Interviewer: What chemical problem does this site pose?

Designer: The target, a DUF2141 domain-containing protein from Lewinellaceae, presents loops and strands where oily side chains lie among charges and backbone polar groups. A helical minibinder has to cover the oily parts without stranding polar atoms away from water. All structures and outcomes here are computed, with each effect judged by comparing predicted interfaces rather than by measurement.

Interviewer: The target sequence is: MFNLKIQGLTLLLSGLFSTFLPGQAQAGLVIEVSNIRSAEGNILVAVFDSRETFLGDKTVKGLIVPVKQKGKMSITVPDLPYGTYAISIFHDVNSNNRLDTNFLGIPKERYGFSNNARGTFGPPSFEKASFKFSSPDKVVDIKLN

The starting binder, 77 residues long, is: SKKEEYEQALKNVKKYRRITLKANKKLFKAMVKEIRARGGGAEEEVEALRKEYKEGKRLFEAMIRAEEKQLRELIAQ

What does L71→F do?

Designer: Binder L71, in helix 2, has no persistent target contact. The mutant ranks better and becomes the incumbent. The ring only grazes target L99, the binder shifts, and its M63 leaves target Y111. The new placement may matter, since so faint a contact explains little.

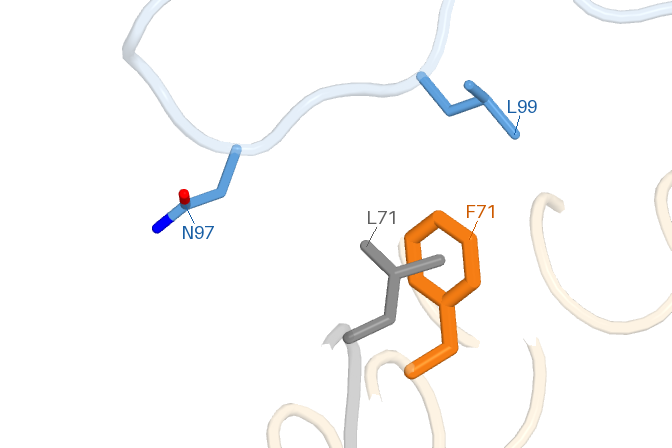
L71→F near target N97 and L99, with the old side chain gray, the new one orange and target residues blue. The close-ups each come from a single predicted structure, whose polar contacts are dashed; the description keeps to bonds found in a majority of the models.

Interviewer: And Y53→V?

Designer: Binder Y53, in helix 2, rests against F121 in a target loop. The calculation strongly disfavors the replacement. Valine still reaches F121, and binder M63 gains a backbone hydrogen bond with target L55, but binder E52 stops packing on F121. A small branched side chain probably cannot reproduce the tyrosine's broad contact.

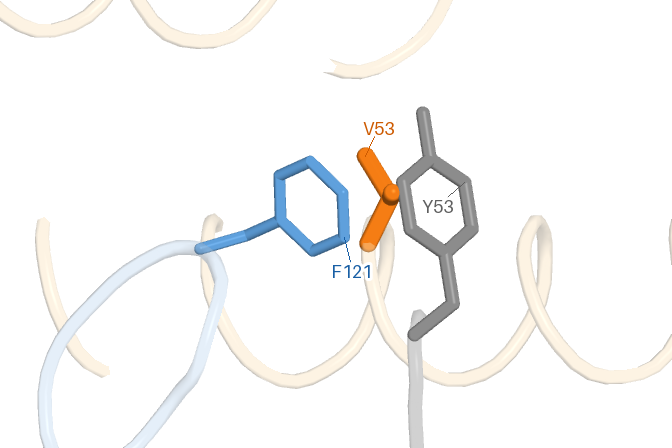
Y53→V beside target F121.

Interviewer: What about Q8→T?

Designer: Binder Q8, in helix 1, makes no lasting contact with the target. The ranking is essentially unchanged, so the incumbent stays. Threonine finds no steady partner either, which likely explains the indifference.

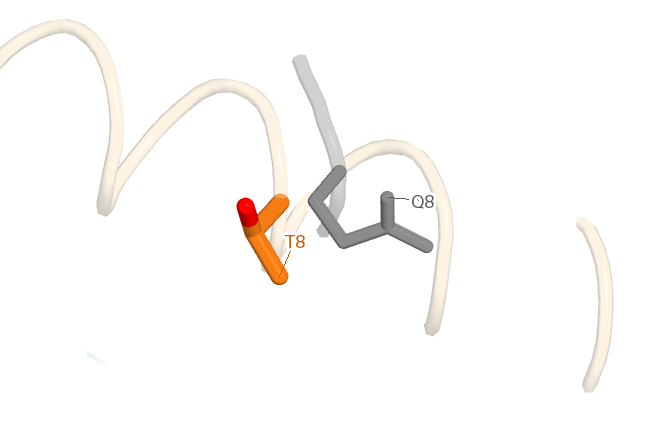
Q8→T, with no target residue near enough to draw.

Interviewer: How does Y53→N fare?

Designer: This again replaces the binder tyrosine lying against target F121. It ranks far worse. The prediction gives no reliable placement, so there are no new contacts to interpret. A short polar amide is plausibly a poor partner for a phenyl ring.

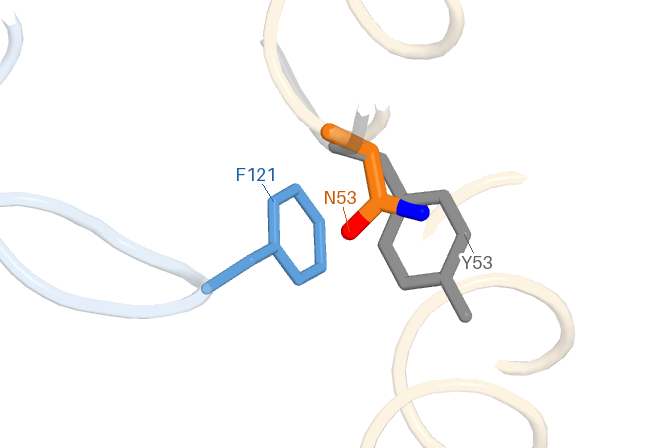
Y53→N near target F121, overlaid on the earlier design's pose.

Interviewer: What happens with M31→E/R58→Y/L59→N?

Designer: Binder M31, in helix 1, contacts target T120 and F121. In helix 2, R58 hydrogen-bonds to the backbone of target R51, close to its like charge, and L59 lies on target F54 and P123. The combination is heavily disfavored, and its placement is uncertain. Making hydrophobic contact residues polar may be costly, but no single replacement can be blamed.

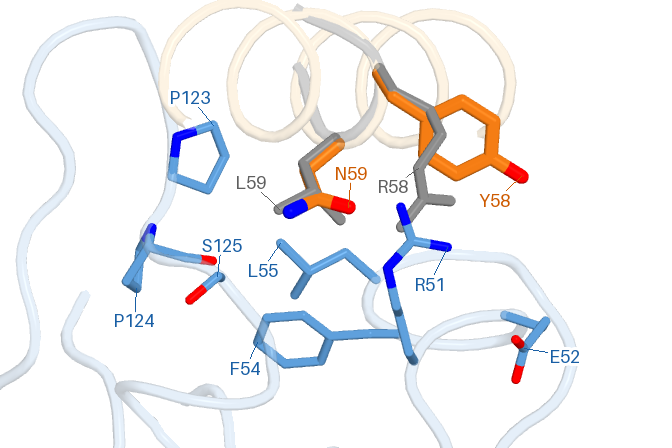
L59→N and R58→Y, overlaid on the earlier pose, near target R51, F54, L55 and P123.

Interviewer: And Q8→T/Y16→F/A62→K?

Designer: Binder Q8 has no steady partner, Y16 in helix 1 sits on target I106 and P107, and A62 in helix 2 brushes target L55. This mutant ranks better, and all three replacements carry forward.

T8 remains unengaged, while F16 adds target G105 to its contacts. K62 packs along target L55 and G56 and hydrogen-bonds to the backbone of target E52 and F54, although binder K69 loses its salt bridge to target D57. Phenylalanine suits an oily loop, and lysine can reach backbone carbonyls. Since Q8→T was neutral alone, those two are likelier contributors, but their shares are unknown.

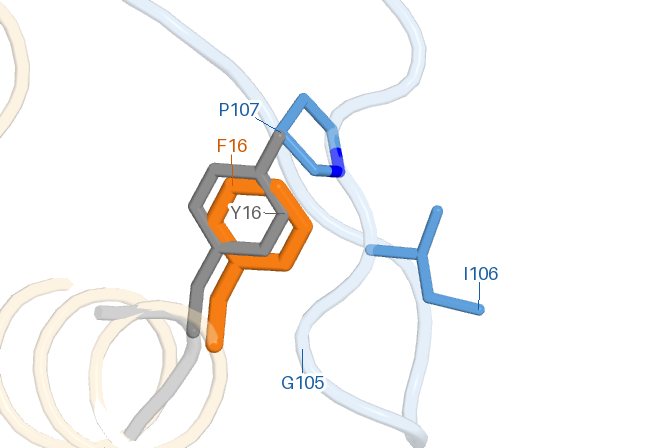
Y16→F beside target G105, I106 and P107.

Interviewer: What comes of L49→M/Y53→M/E67→D?

Designer: In binder helix 2, L49 and Y53 both touch target F121, while E67 lies against target L99 and hydrogen-bonds to its backbone. The result ranks far below the incumbent. Both methionines reach F121, but binder E52 no longer does, and the shorter D67 loses the hydrogen bond and scarcely meets L99. Removing Y53 is a suspect, given the earlier mutants, though it is not isolated here.

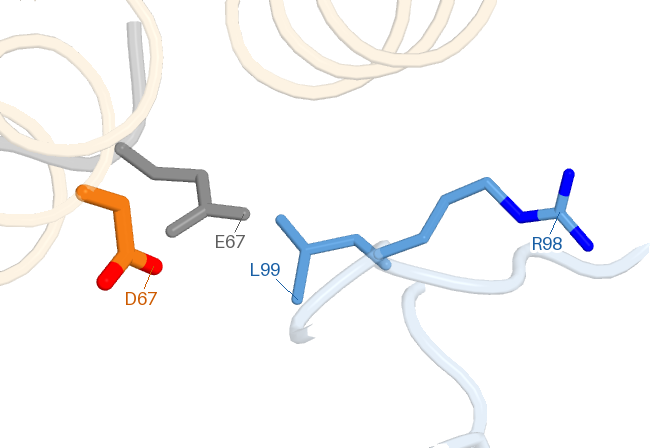
E67→D near target R98 and L99.

Interviewer: How about E52→D/L59→N/E67→Q?

Designer: Binder E52 hydrogen-bonds to target T120, packs on F121 and forms a salt bridge with K128. Binder L59 covers target F54, L55 and P123, and E67 engages target L99. The calculation disfavors this mutant.

D52 loses the T120 bond, and Q67 has no stable contact. N59 keeps its neighbors and adds a hydrogen bond to the target P124 backbone. Elsewhere, binder K62 bonds to the target R51 backbone and K69 regains target D57, but binder E55 approaches the like charge of target E127. The losses and repulsion may outweigh the new polar links.

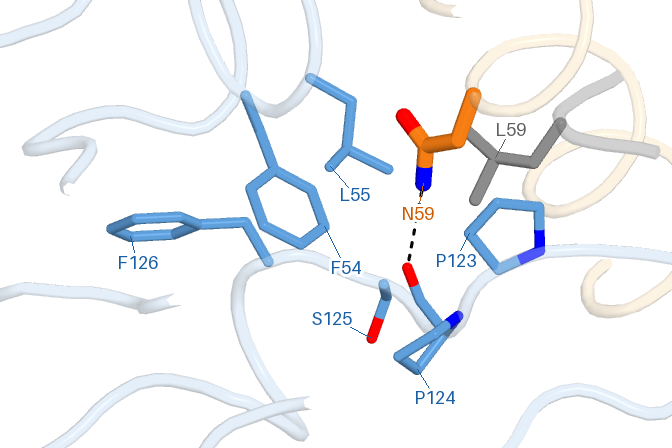
L59→N among target F54, L55, P123 and P124.

Interviewer: What does L27→E do?

Designer: Binder L27, in helix 1, leans on target F121. With glutamate, the design ranks worse. E27 hardly reaches the ring, and the binder moves. Its F16 trades target G105 and I106 for E109 and Y111, its I19 meets target P107, and its M31 leaves target T120. A carboxylate probably prefers water to this hydrophobic cluster.

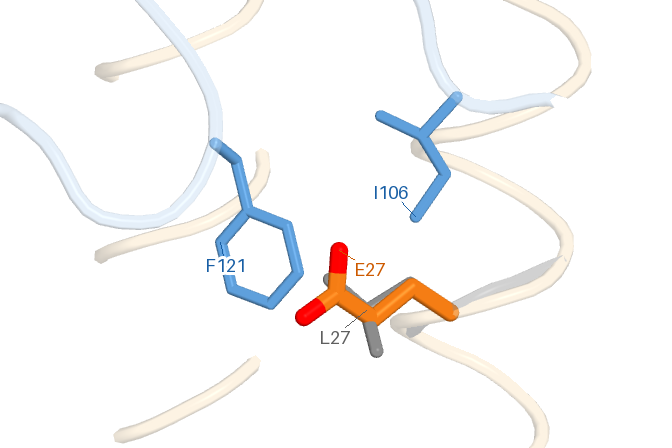
L27→E near target I106 and F121, with the old binder overlaid on the new pose.

Interviewer: And E67→L?

Designer: The binder glutamate touches target L99 and hydrogen-bonds to its backbone. The calculation strongly favors the replacement, making this the incumbent. The binder repositions, with L67 against F90 on a target strand. In helix 1, E5 meets target N94, V13 meets F90, and F16 moves from G105 and I106 to L99. Binder E52 gives up its salt bridge to target K128.

Leucine likely lets the helices settle onto a nonpolar surface. Aspartate and glutamine, tried here in combinations, offer no comparable oily tip.

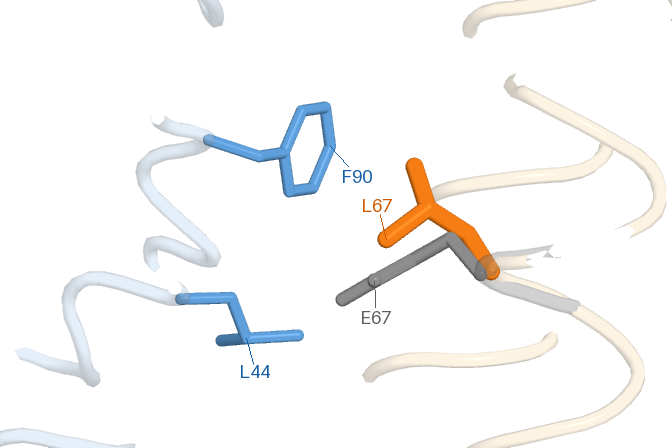
E67→L near target L44 and F90, with the old binder overlaid on the new pose.

Interviewer: What about K62→R?

Designer: Binder K62 bonds to the backbone of target E52 and F54 and lies along L55 and G56. The two designs rank about level, and lysine stays. Arginine makes the same contacts, suggesting that either long, positive hydrogen-bond donor serves.

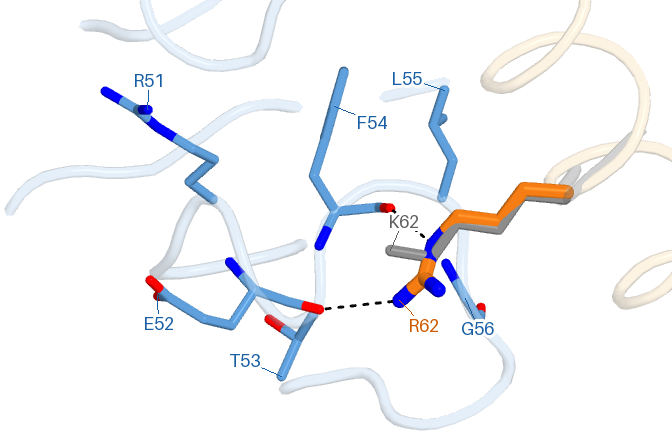
K62→R beside target E52, F54, L55 and G56.

Interviewer: And K57→R?

Designer: Binder K57, in helix 2, only skims target F121. The calculation has no real preference, so the incumbent stands. Arginine is just as peripheral and keeps the charge, presumably leaving the interface much as it was.

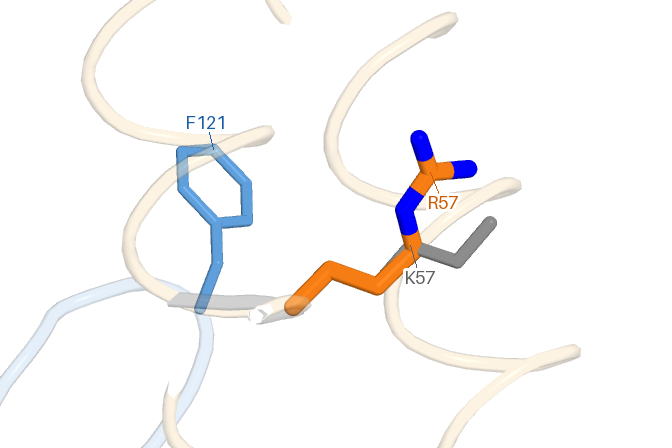
K57→R near target F121.

Interviewer: How does N12→S fare?

Designer: Binder N12, in helix 1, hydrogen-bonds to the backbone of target S95. The ranking hardly moves, and asparagine is retained. Serine bonds to target R110 instead, so one polar link apparently compensates for the other.

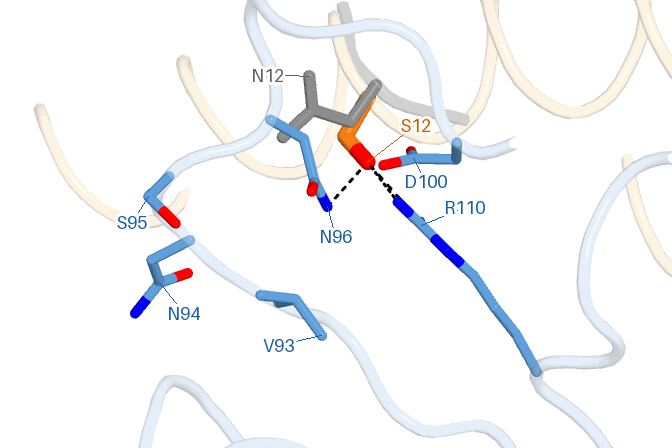
N12→S near target N94, S95, N96 and R110.

Interviewer: What happens with L67→I?

Designer: Binder L67 rests on target F90. This mutant roughly ties with the incumbent and is not adopted. Isoleucine contacts target L44 as well as F90, and binder M63 gains target F113, while binder F16 loses target P107. Hydrophobic character seems to matter more here than the position of the branch.

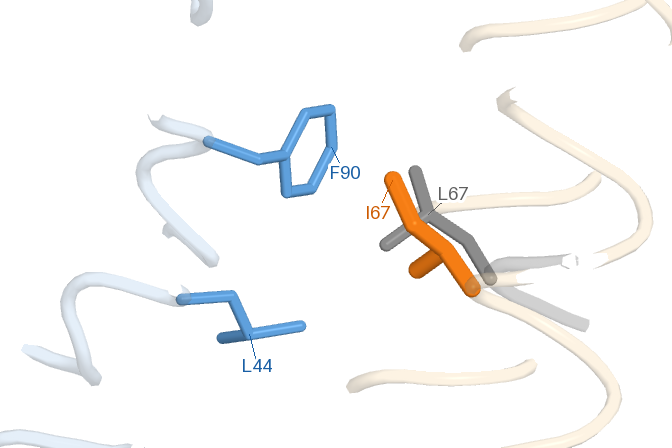
L67→I beside target L44 and F90.

Interviewer: And F28→Y?

Designer: Binder F28, in helix 1, is among the side chains around target F121. The replacement is neither favored nor disfavored, and phenylalanine remains. Tyrosine preserves the ring contact, and its hydroxyl finds no target partner, which may be why it adds nothing.

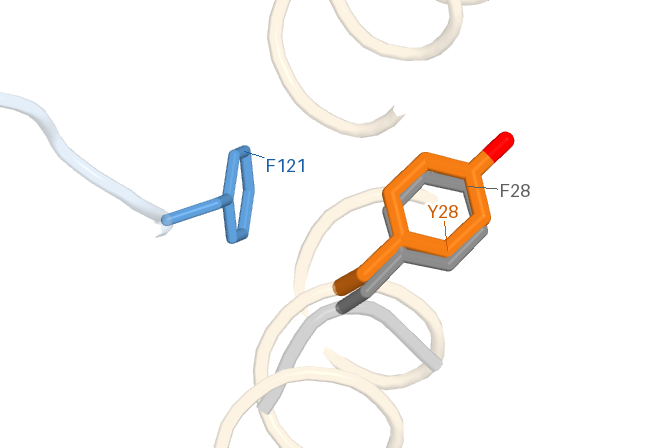
F28→Y beside target F121.

Interviewer: What does F28→N/Y53→D/F71→Y do?

Designer: Binder F28 and Y53 flank target F121, and F71 now sits on target L44 and D92. The mutant ranks worse. N28 and D53 still touch F121, and Y71 keeps its contacts while adding a hydrogen bond to D92. Binder E5 loses target N94, and F16 loses target P107. Stripping aromatic rings from around F121 plausibly outweighs the new bond, though the contacts don't explain why the drop is milder than with other Y53 replacements.

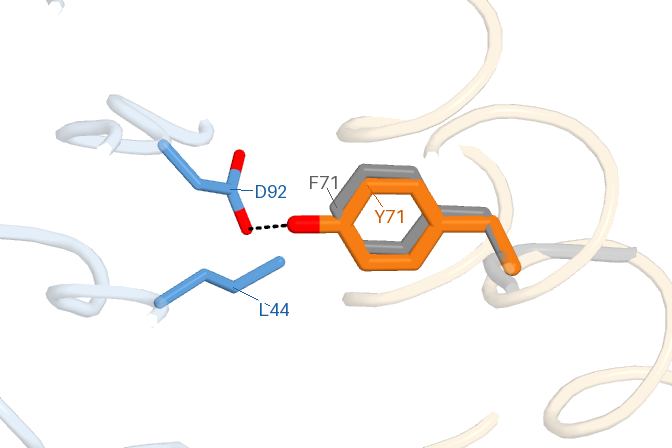
F71→Y beside target L44 and D92.

Interviewer: How about N24→V/L59→M/M63→R?

Designer: Binder N24, in helix 1, packs on target F121 and hydrogen-bonds to its backbone. In helix 2, L59 and M63 both contact target L55 and P123, with M63 also on Y111. The ranking comes out about even, and none carries forward.

V24 keeps the packing without the bond, and M59 extends to target P124. R63 leaves Y111 and P123 but stays on L55, with a hydrogen bond between their backbones. Binder E52 loses its bond to target T120. Gains and losses may cancel, so each replacement need not be neutral alone.

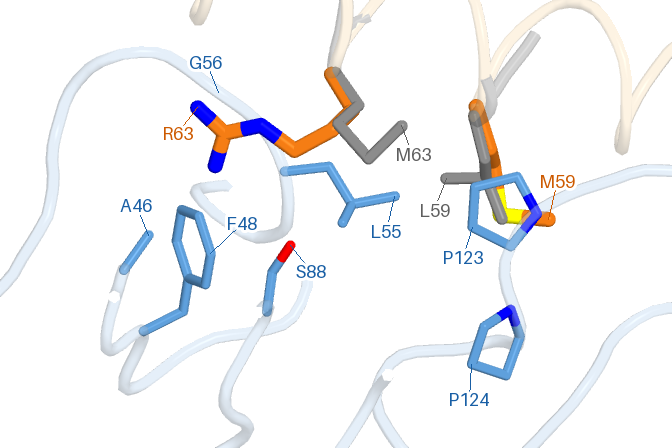
M63→R and L59→M near target L55, G56, P123 and P124.

Interviewer: And A23→N/V46→I/Q70→K?

Designer: Binder A23, in helix 1, touches target I106. In helix 2, V46 has no steady contact, and Q70 grazes target L44 and I64. The calculation sees little difference, leaving the incumbent in place. N23 just brushes target G105, K70 skims I64, and I46 stays unengaged. Binder F16 trades target L99 for E109, while binder E5 and M63 lose target N94 and P123, respectively. The replaced positions are probably too marginal to matter much.

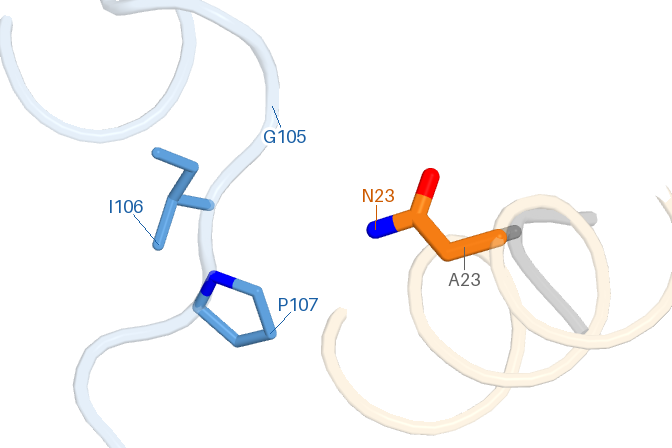
A23→N near target G105, I106 and P107.

Interviewer: Which design is best overall?

Designer: The incumbent, carrying Q8→T/Y16→F/A62→K/E67→L/L71→F. It ranks far better than the start, and its interface is confidently predicted.

Its sequence is: SKKEEYETALKNVKKFRRITLKANKKLFKAMVKEIRARGGGAEEEVEALRKEYKEGKRLFEKMIRALEKQFRELIAQ

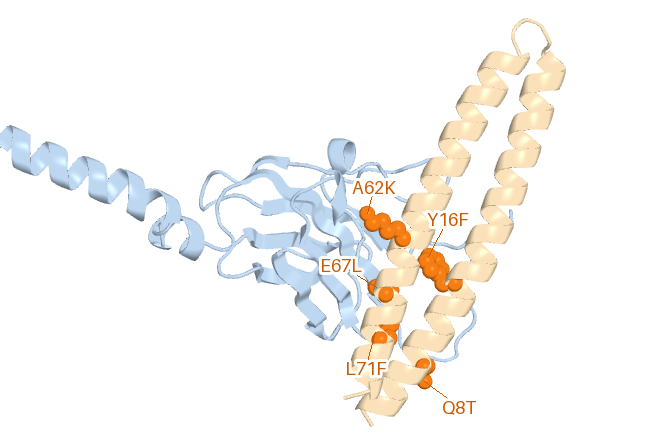
The final complex, with the target pale blue, the binder pale orange and side chains that differ from the start as orange spheres.

Interviewer: So what does this target want from a binder?

Designer: The predictions favor hydrophobic cover over separate patches, edged by hydrogen bonds. Target F121 is surrounded by binder N24, L27, F28, M31, L49, E52 and Y53. Tyrosine is preferred at 53, where every mutant lacking it ranks lower, and leucine at 27, while either phenylalanine or tyrosine serves at 28.

On the target's strands, the calculation favors leucine or isoleucine at binder 67 against F90, and phenylalanine at 71 against L44 and D92. Binder F16 spans target F90, L99, P107 and Y111, while L59, F60 and M63 cover the area around target P123. Lysine or arginine at 62 suits the backbone of target E52 and F54, and asparagine or serine works at 12.

The predictions argue against shrinking Y53, putting glutamate at 27 or 67, and sacrificing nonpolar cover for extra hydrogen bonds.